The starting design was a 78-residue minibinder that laid three strands and their adjoining loops against the helices and strands of its target, a DUF2290 domain-containing protein.

Target sequence, possibly a single domain of the protein: MECKEFNISINQYIKKLVNYIQDRLSSPNWDDCIEIKFINKRGNKVVHSVDVNIQDRKFKHYENSNYVIKIAEKSYPKSDTKIFVKKYSYEIKNLENTRDFVRFDYKPYPNFPHFHINADENLWGNHLTYPDKTNINLENLDCFIALEIFNSFVAHPTEHILDKENNQRYLEKIKS

Starting design: SNLPMSAETKDAIVALLKQRAGDGYKFVVLRDPEGAGTSYVLVDFLDSDAPLFVEVANDMTVDQAVEKSLRGIREFLQ

Predicted complex (target, then binder):
């Protein structure tokens, strides 16, 4: 199957998304952030899909930063306890330097998921080999882990993913 | 009418719900891109794993949408 699954119900996922956006991101226009499609099933309205499309938002506590976040994802219930995603794109970028970015991609093609890092190959190496330096588990990556990584970019812009101490904090968040 | 609910109306619904329901809840009004003239009030119970969705018509007044949402909360908690 060319999709990625997560052990969370769609309703729990929506709650987590809404809470994160409300608590952590600048002034969201909800019509530009989340769309939920419902369908009728046996007389009840149930969630069919959740479409997240966040463009150029900042973290609330870093509104003076030049870093902005882009989230693109569509998720579906698979069961009462699982969702699946066919593709995602999670990105942070520096508005003053468009080569200073990190993006995690997943698409229904061979050799995904993978990620891209900025074009400064002297600092980061070739983006196709970057996972070996960051200890990020791309199989377990979701938008929340990505957003916590991006929060570290804003908080510690010279210590991106290469800082072992910061990586350990991210590893603790993704082990569950 | 299938006109989307204005941002001003959505903000007023959320503000009045916060005032009326008190602590323990968060509220968001989300549009239904497939629905004919409807939106959803998402009620997030801070100590629950699942939100409640209350369907509201886009042409409801603020008071109508708030009363429907409060009724939905009361029925859900019973």
């Amino acid at each position: 199957m060319e999709c990625k699954e997560f052990n969370i119900s769609i309703n729990q996922y929506i709650k987590k998304l809404v809470n994160y956006i409300q608590d952590r991101l600048s002034s969201p226009n909800w019509d530009d952030c989340i769309e939920i499609k419902f369908i009728n099933k046996r007389g009840n309205k149930v969630v069919h899909s959740v479409d997240v499309n966040i463009q150029d938002r900042k973290f609330k506590h870093y509104e003076n930063s030049n870093y902005v976040i882009k989230i693109a994802e569509k998720s579906y219930p698979k069961s009462d306890t699982k969702i699946f995603v066919k593709k995602y794109s999670y990105e942070i970028k520096n508005l003053e330097n468009t080569r200073d970015f990190v993006r995690f991609d997943y698409k229904p093609y061979p050799n995904f998921p993978h990620f891209h890092i900025n074009a400064d190959e002297n600092l980061w190496g070739n983006h196709l080999t970057y996972p070996d330096k960051t200890n990020i588990n791309l199989e377990n990556l979701d938008c929340f882990i990505a957003l916590e990584i991006f929060n570290s970019f804003v908080a510690h812009p010279t210590e991106h993913i290469l800082d072992k101490e910061n990586n350990q904090r991210y590893l603790e968040k993704i082990k569950s | 009418s299938n006109l989307p609910m204005s941002a001003e109306t959505k903000d007023a619904i959320v503000a009045l719900l916060k005032q009326r329901a008190g602590d323990g809840y968060k509220f968001v009004v989300l549009r239904d891109p497939e629905g004919a003239g409807t939106s959803y009030v998402l009620v997030d119970f801070l100590d629950s794993d699942a939100p409640l969705f209350v369907e509201v018509a886009n042409d409801m007044t603020v008071d109508q949408a708030v009363e429907k949402s409060l009724r939905g909360i009361r029925e859900f908690l019973q």

The structures and all effects on binding described here came from a structure prediction model, so they are presumably sensible estimates, but none was measured.

Binder residues V28, L30, Y40 and F53 covered a hydrophobic patch formed by target I14, W30, I36 and F38. Around it, binder K10, K26 and R31 formed salt bridges with target D31, D23 and E35, respectively, while binder D44 and E55 paired with target K15 and K45.

The first candidate carried R31K, and its predicted affinity was lower. The arginine, on the binder's first strand, had rested against target D31 and E35, forming a salt bridge with the latter. Lysine kept the charge, yet the binder could not be placed reliably, suggesting that arginine's reach or broad guanidinium group mattered.

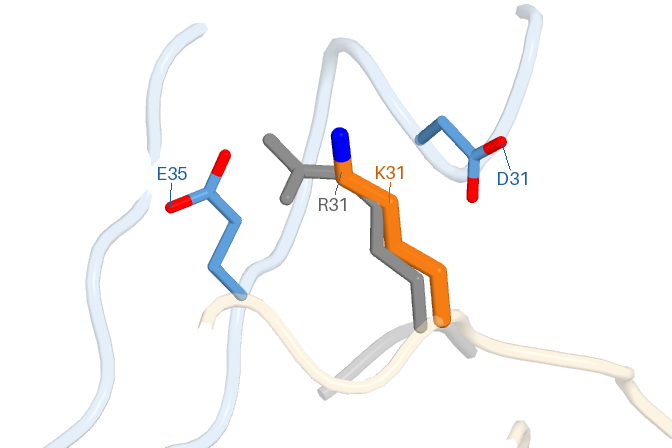
R31K beside target D31 and E35, with the old side chain in gray, the new one in orange and target residues in blue. Throughout, dashed lines are the polar contacts of just the one model drawn; some don't hold up in repeat predictions, and the text doesn't count them.

P33Q with L42R was strongly disfavored by the calculation. The binder's loop proline had leaned on target E35, while L42 on the second strand grazed target I14 and V18. No dependable pose emerged. A charge near hydrophobic residues or a looser loop could have been responsible.

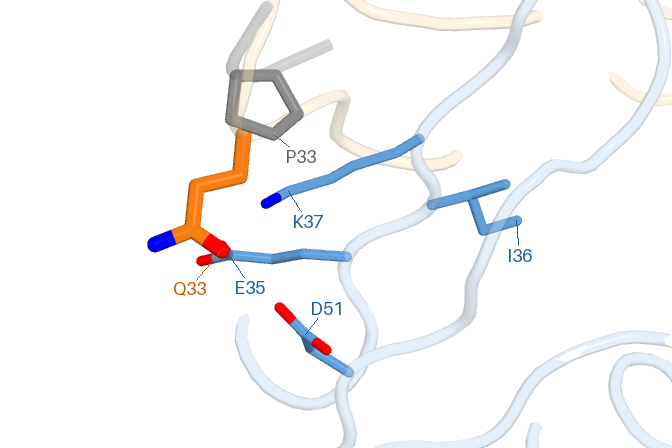
P33Q with target E35, I36, K37 and D51.

When R31Y was combined with F53Y, the modelled interface deteriorated sharply. Tyrosine could not replace the arginine's salt bridge to target E35. On the third strand, it added a hydroxyl where binder F53 had met target I14, I36 and F38. Either change might explain why the placement became uncertain.

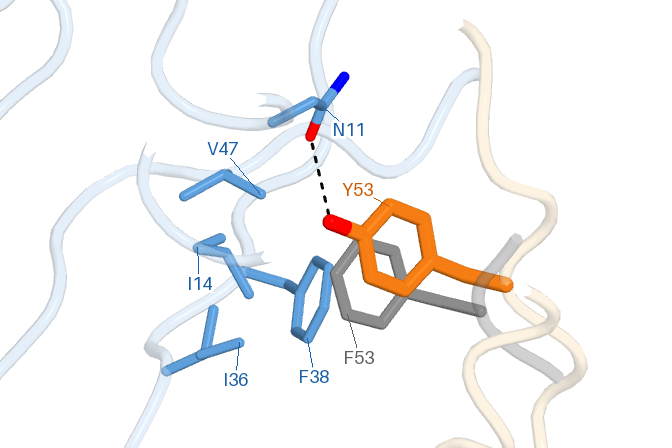
F53Y among target N11, I14, I36, F38 and V47.

The pair L42A and F53Q gave much lower predicted affinity, with no convincing arrangement of the complex. Both original side chains had faced the hydrophobic surface around target I14. Shortening one and making the other polar probably left that surface poorly covered.

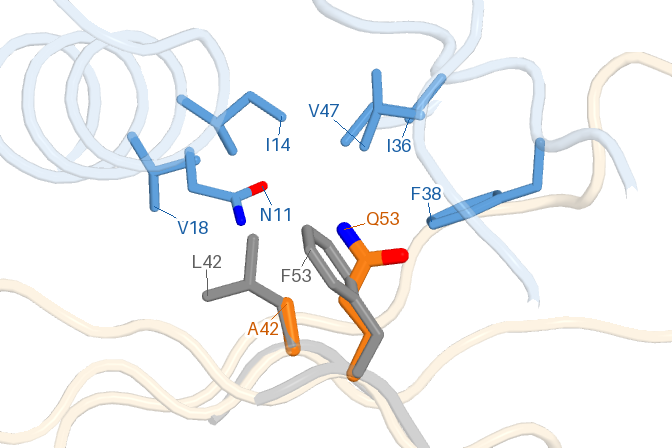
F53Q and L42A, laid onto the earlier design's pose, with target N11, I14, V18, I36, F38 and V47.

Y40A together with S48M was expected to hurt binding badly. On the second strand, binder Y40 had lain against target F38 and hydrogen-bonded to target K45, roles alanine is ill equipped to fill. The loop serine had a backbone hydrogen bond with target K15. Losing the ring was a plausible cause, but the pose was unresolved and neither mutation was tested alone.

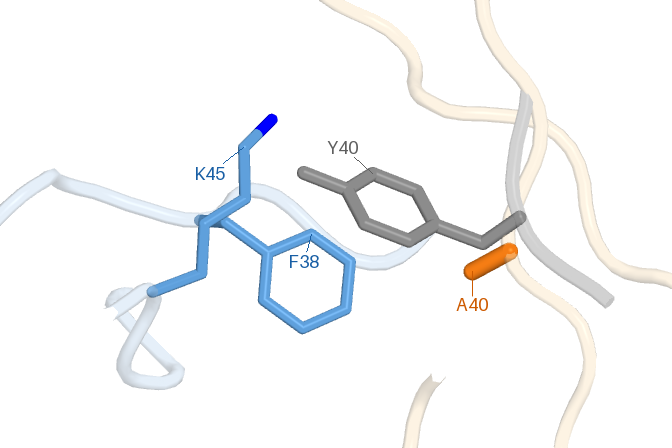
Y40A beside target F38 and K45.

A candidate bearing K26M and L46M was heavily disfavored by the calculation and had no reliable pose. Binder K26, on the first strand, had paired with target D23, whereas loop residue L46 only brushed target K15. Methionine cannot form a salt bridge, which may have contributed.

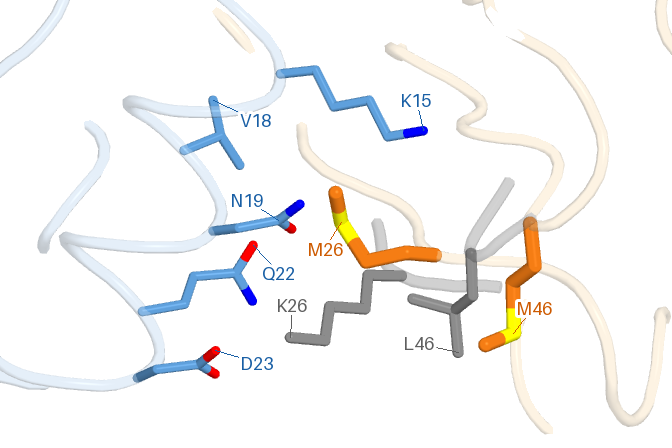
K26M and L46M with target K15, V18, N19, Q22 and D23.

With A7R, predicted affinity was higher. The alanine on the binder's first helix had made no lasting contact, but arginine hydrogen-bonded to target N29 and formed salt bridges with target D31 and D32. Binder K10 also gained target D32 and binder K26 gained target N19, although binder L30 and R31 lost some packing. Positive charge apparently suited this acidic patch, and the candidate became the best design so far.

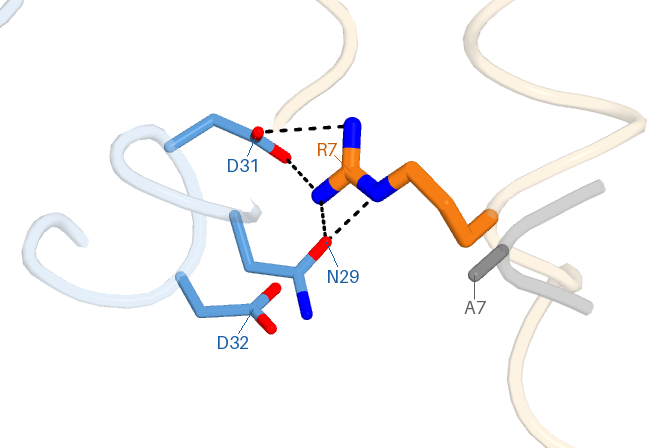
A7R beside target N29, D31 and D32.

Changing that position again, with R7V, lowered predicted affinity. Valine only skimmed target N29 and could not pair with the two aspartates, and binder K10 lost its bridge to target D32. This supported the idea that length and charge mattered here, and R7 stayed.

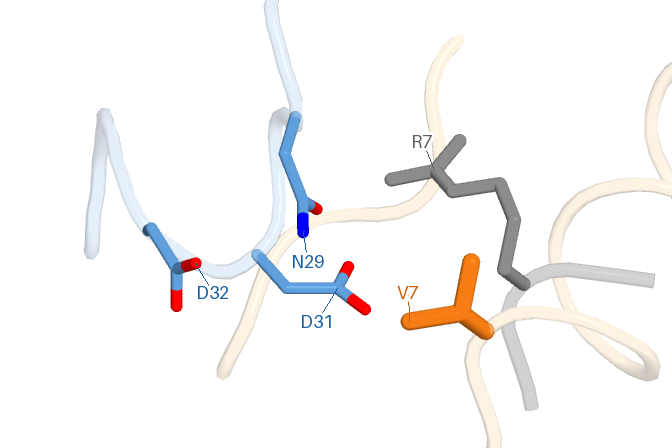
R7V beside target N29, D31 and D32.

K10H and F53L, added to the design carrying R7, made the modelled interface deteriorate severely. The helix lysine had bridged to target D31 and D32, whereas histidine is shorter and mostly neutral. Leucine offered less surface than phenylalanine to target I14, I36 and F38. The pose was uncertain, and the two effects could not be separated.

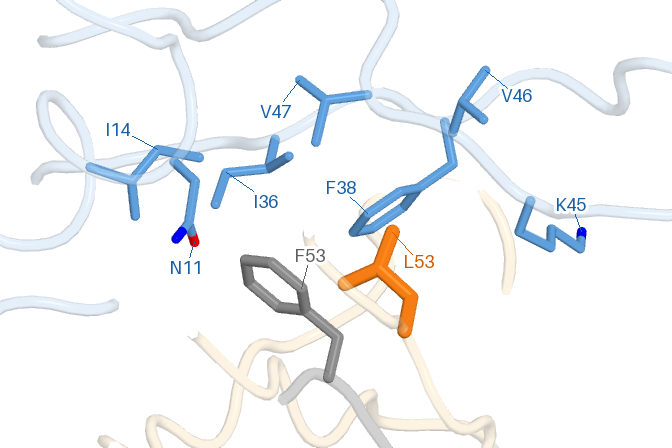
F53L among target N11, I14, I36, F38, K45, V46 and V47.

The calculation strongly disfavored R31E. The arginine's salt bridge partner had been target E35, so reversing the charge probably turned attraction into repulsion, though no trustworthy pose was available to show it. Taken with the lysine result, this pointed to a preference for arginine itself.

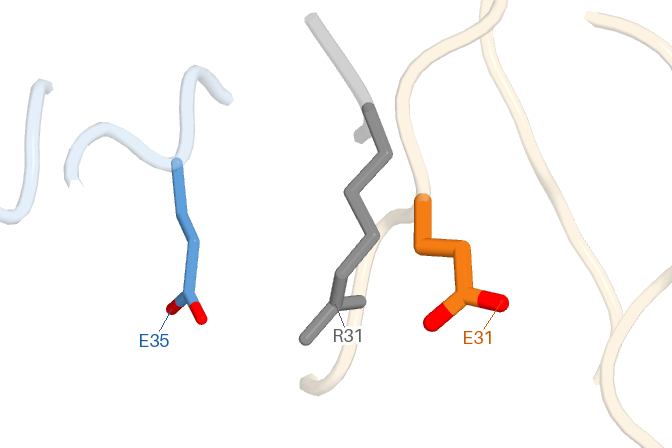
R31E beside target E35.

K26L was expected to hurt binding. The lysine's hydrogen bond to target N19 gave way to leucine packing against target Q22. Elsewhere, binder V28 lost contact with target V18, and binder D49 lost its hydrogen bond to target Q12. This polar stretch of target helix seemed to prefer a hydrogen-bonding partner.

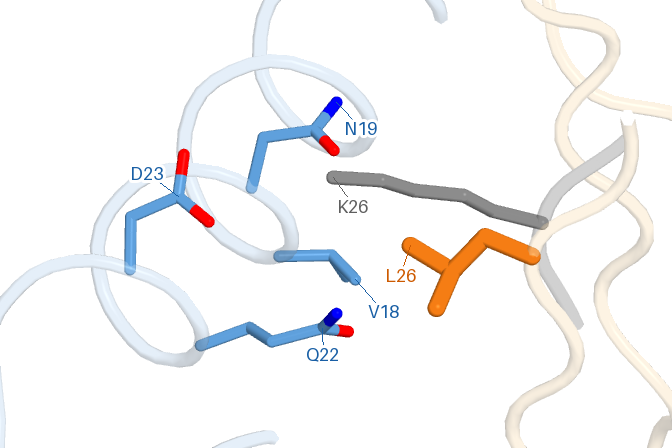
K26L with target V18, N19, Q22 and D23.

Predicted affinity for V28L with D32I was lower than for the best design so far. On the first strand, leucine kept valine's contacts with target V18 and W30 and added target D31. The binder's loop aspartate had lightly touched target I36, K37 and F38, but isoleucine grazed only I36. Binder D49 also lost its hydrogen bond to target Q12. These shifts did not single out either mutation.

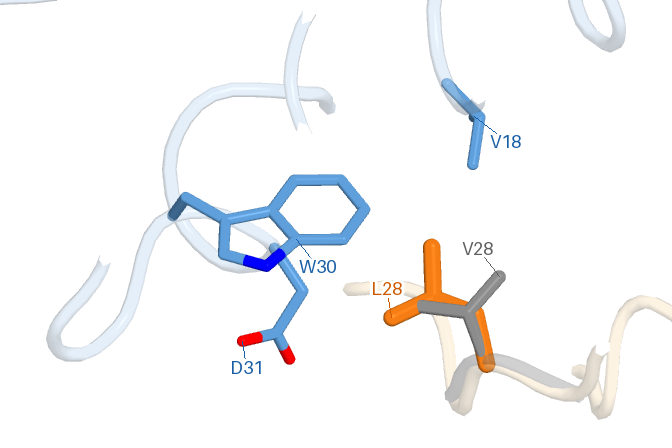
V28L with target V18, W30 and D31.

L30Y caused a large deterioration of the modelled interface. The leucine, on the binder's first strand, had nestled against target I36, while the tyrosine candidate could not be positioned with any certainty. A bulkier ring with a polar tip may not have fitted the space.

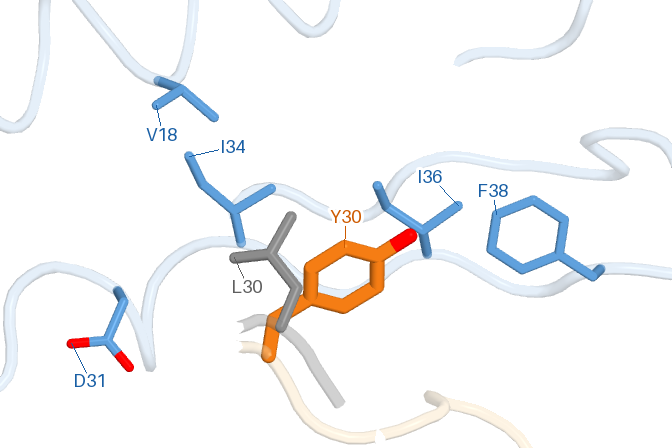
L30Y, laid onto the earlier design's pose, with target V18, D31, I34, I36 and F38.

For Y40D, predicted affinity was far lower. Aspartate might in principle pair with target K45, the tyrosine's hydrogen-bond partner, but it is short and has no ring to cover target F38. As with the candidate containing Y40A, no clear pose emerged, consistent with a need for aromatic packing here.

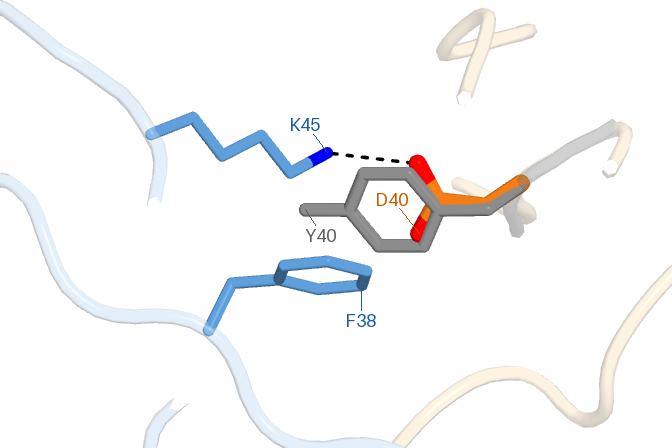
Y40D beside target F38 and K45.

R7N combined with K26Q was expected to hurt greatly, and the binding geometry was left in doubt. Asparagine could not preserve the arginine's salt bridges to target D31 and D32, and glutamine removed another positive charge, near target N19. Both losses may have weakened attraction to the target's acidic surface.

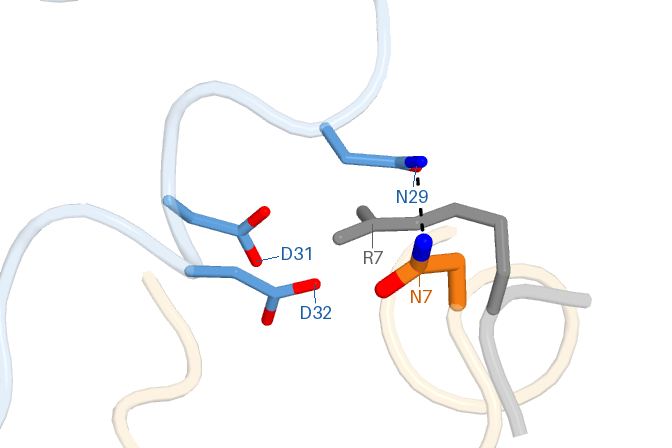
R7N beside target N29, D31 and D32.

G35N combined with P51L improved the modelled interface greatly. Binder position 35, in a loop, had no persistent contact before or after. On the third strand, proline had met only target N11, whereas leucine also reached target I14 and K15. Meanwhile, binder R7 shifted from target N29 to P28, binder R31 gained a hydrogen bond to the backbone of target D32, and binder D44 lost one to target N19. Fuller packing against the target helix was a likely explanation, although neither mutation was isolated. Both joined R7 in the best design so far.

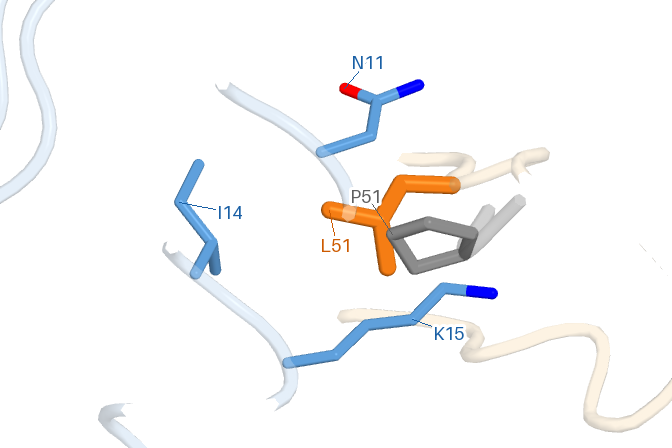
P51L with target N11, I14 and K15.

On that background, V29E was disfavored by the calculation. Both valine and glutamate at this first-strand position made only glancing contact with target D31. However, binder R7 lost its packing against target P28, and binder P33 and E34 lost theirs against target K37. Charge repulsion was possible, but the local contacts did not explain the result.

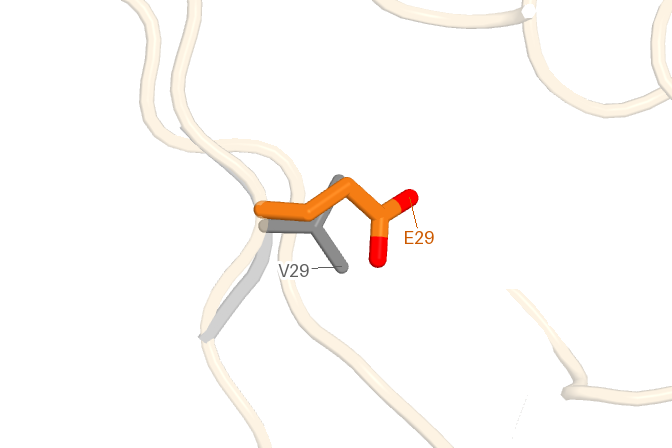
V29E, with no target residue close enough to be drawn.

The best design overall carried A7R, G35N and P51L, and its predicted affinity was much higher than that of the start.

Final design: SNLPMSRETKDAIVALLKQRAGDGYKFVVLRDPENAGTSYVLVDFLDSDALLFVEVANDMTVDQAVEKSLRGIREFLQ

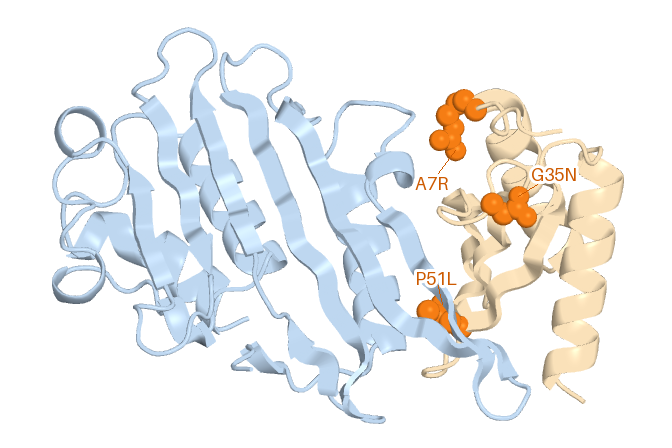
The whole final complex, with the target in pale blue, the binder in pale orange and side chains that differ from the start as orange spheres.

Against this target, the predictions favored a closely fitted hydrophobic face: binder V28 against target W30, binder L30 against target I36, and the binder's aromatic Y40 and F53 around target F38. Leucine at binder position 51, favored in combination with N35, extended that face toward target I14 and K15.

Around it, they favored long, complementary charged side chains. Binder R7, K10 and R31 addressed the acidic patch of target D31, D32 and E35, and binder K26 donated hydrogen bonds to target N19 and Q22. Binder D44 and E55 paired with target K15 and K45, though neither was varied. The calculations argued against replacing the arginines at binder positions 7 and 31, placing acids at 29 or 40, or putting leucine at 26 or tyrosine at 30. Every candidate that replaced binder F53 was also strongly disfavored, although each carried a second mutation.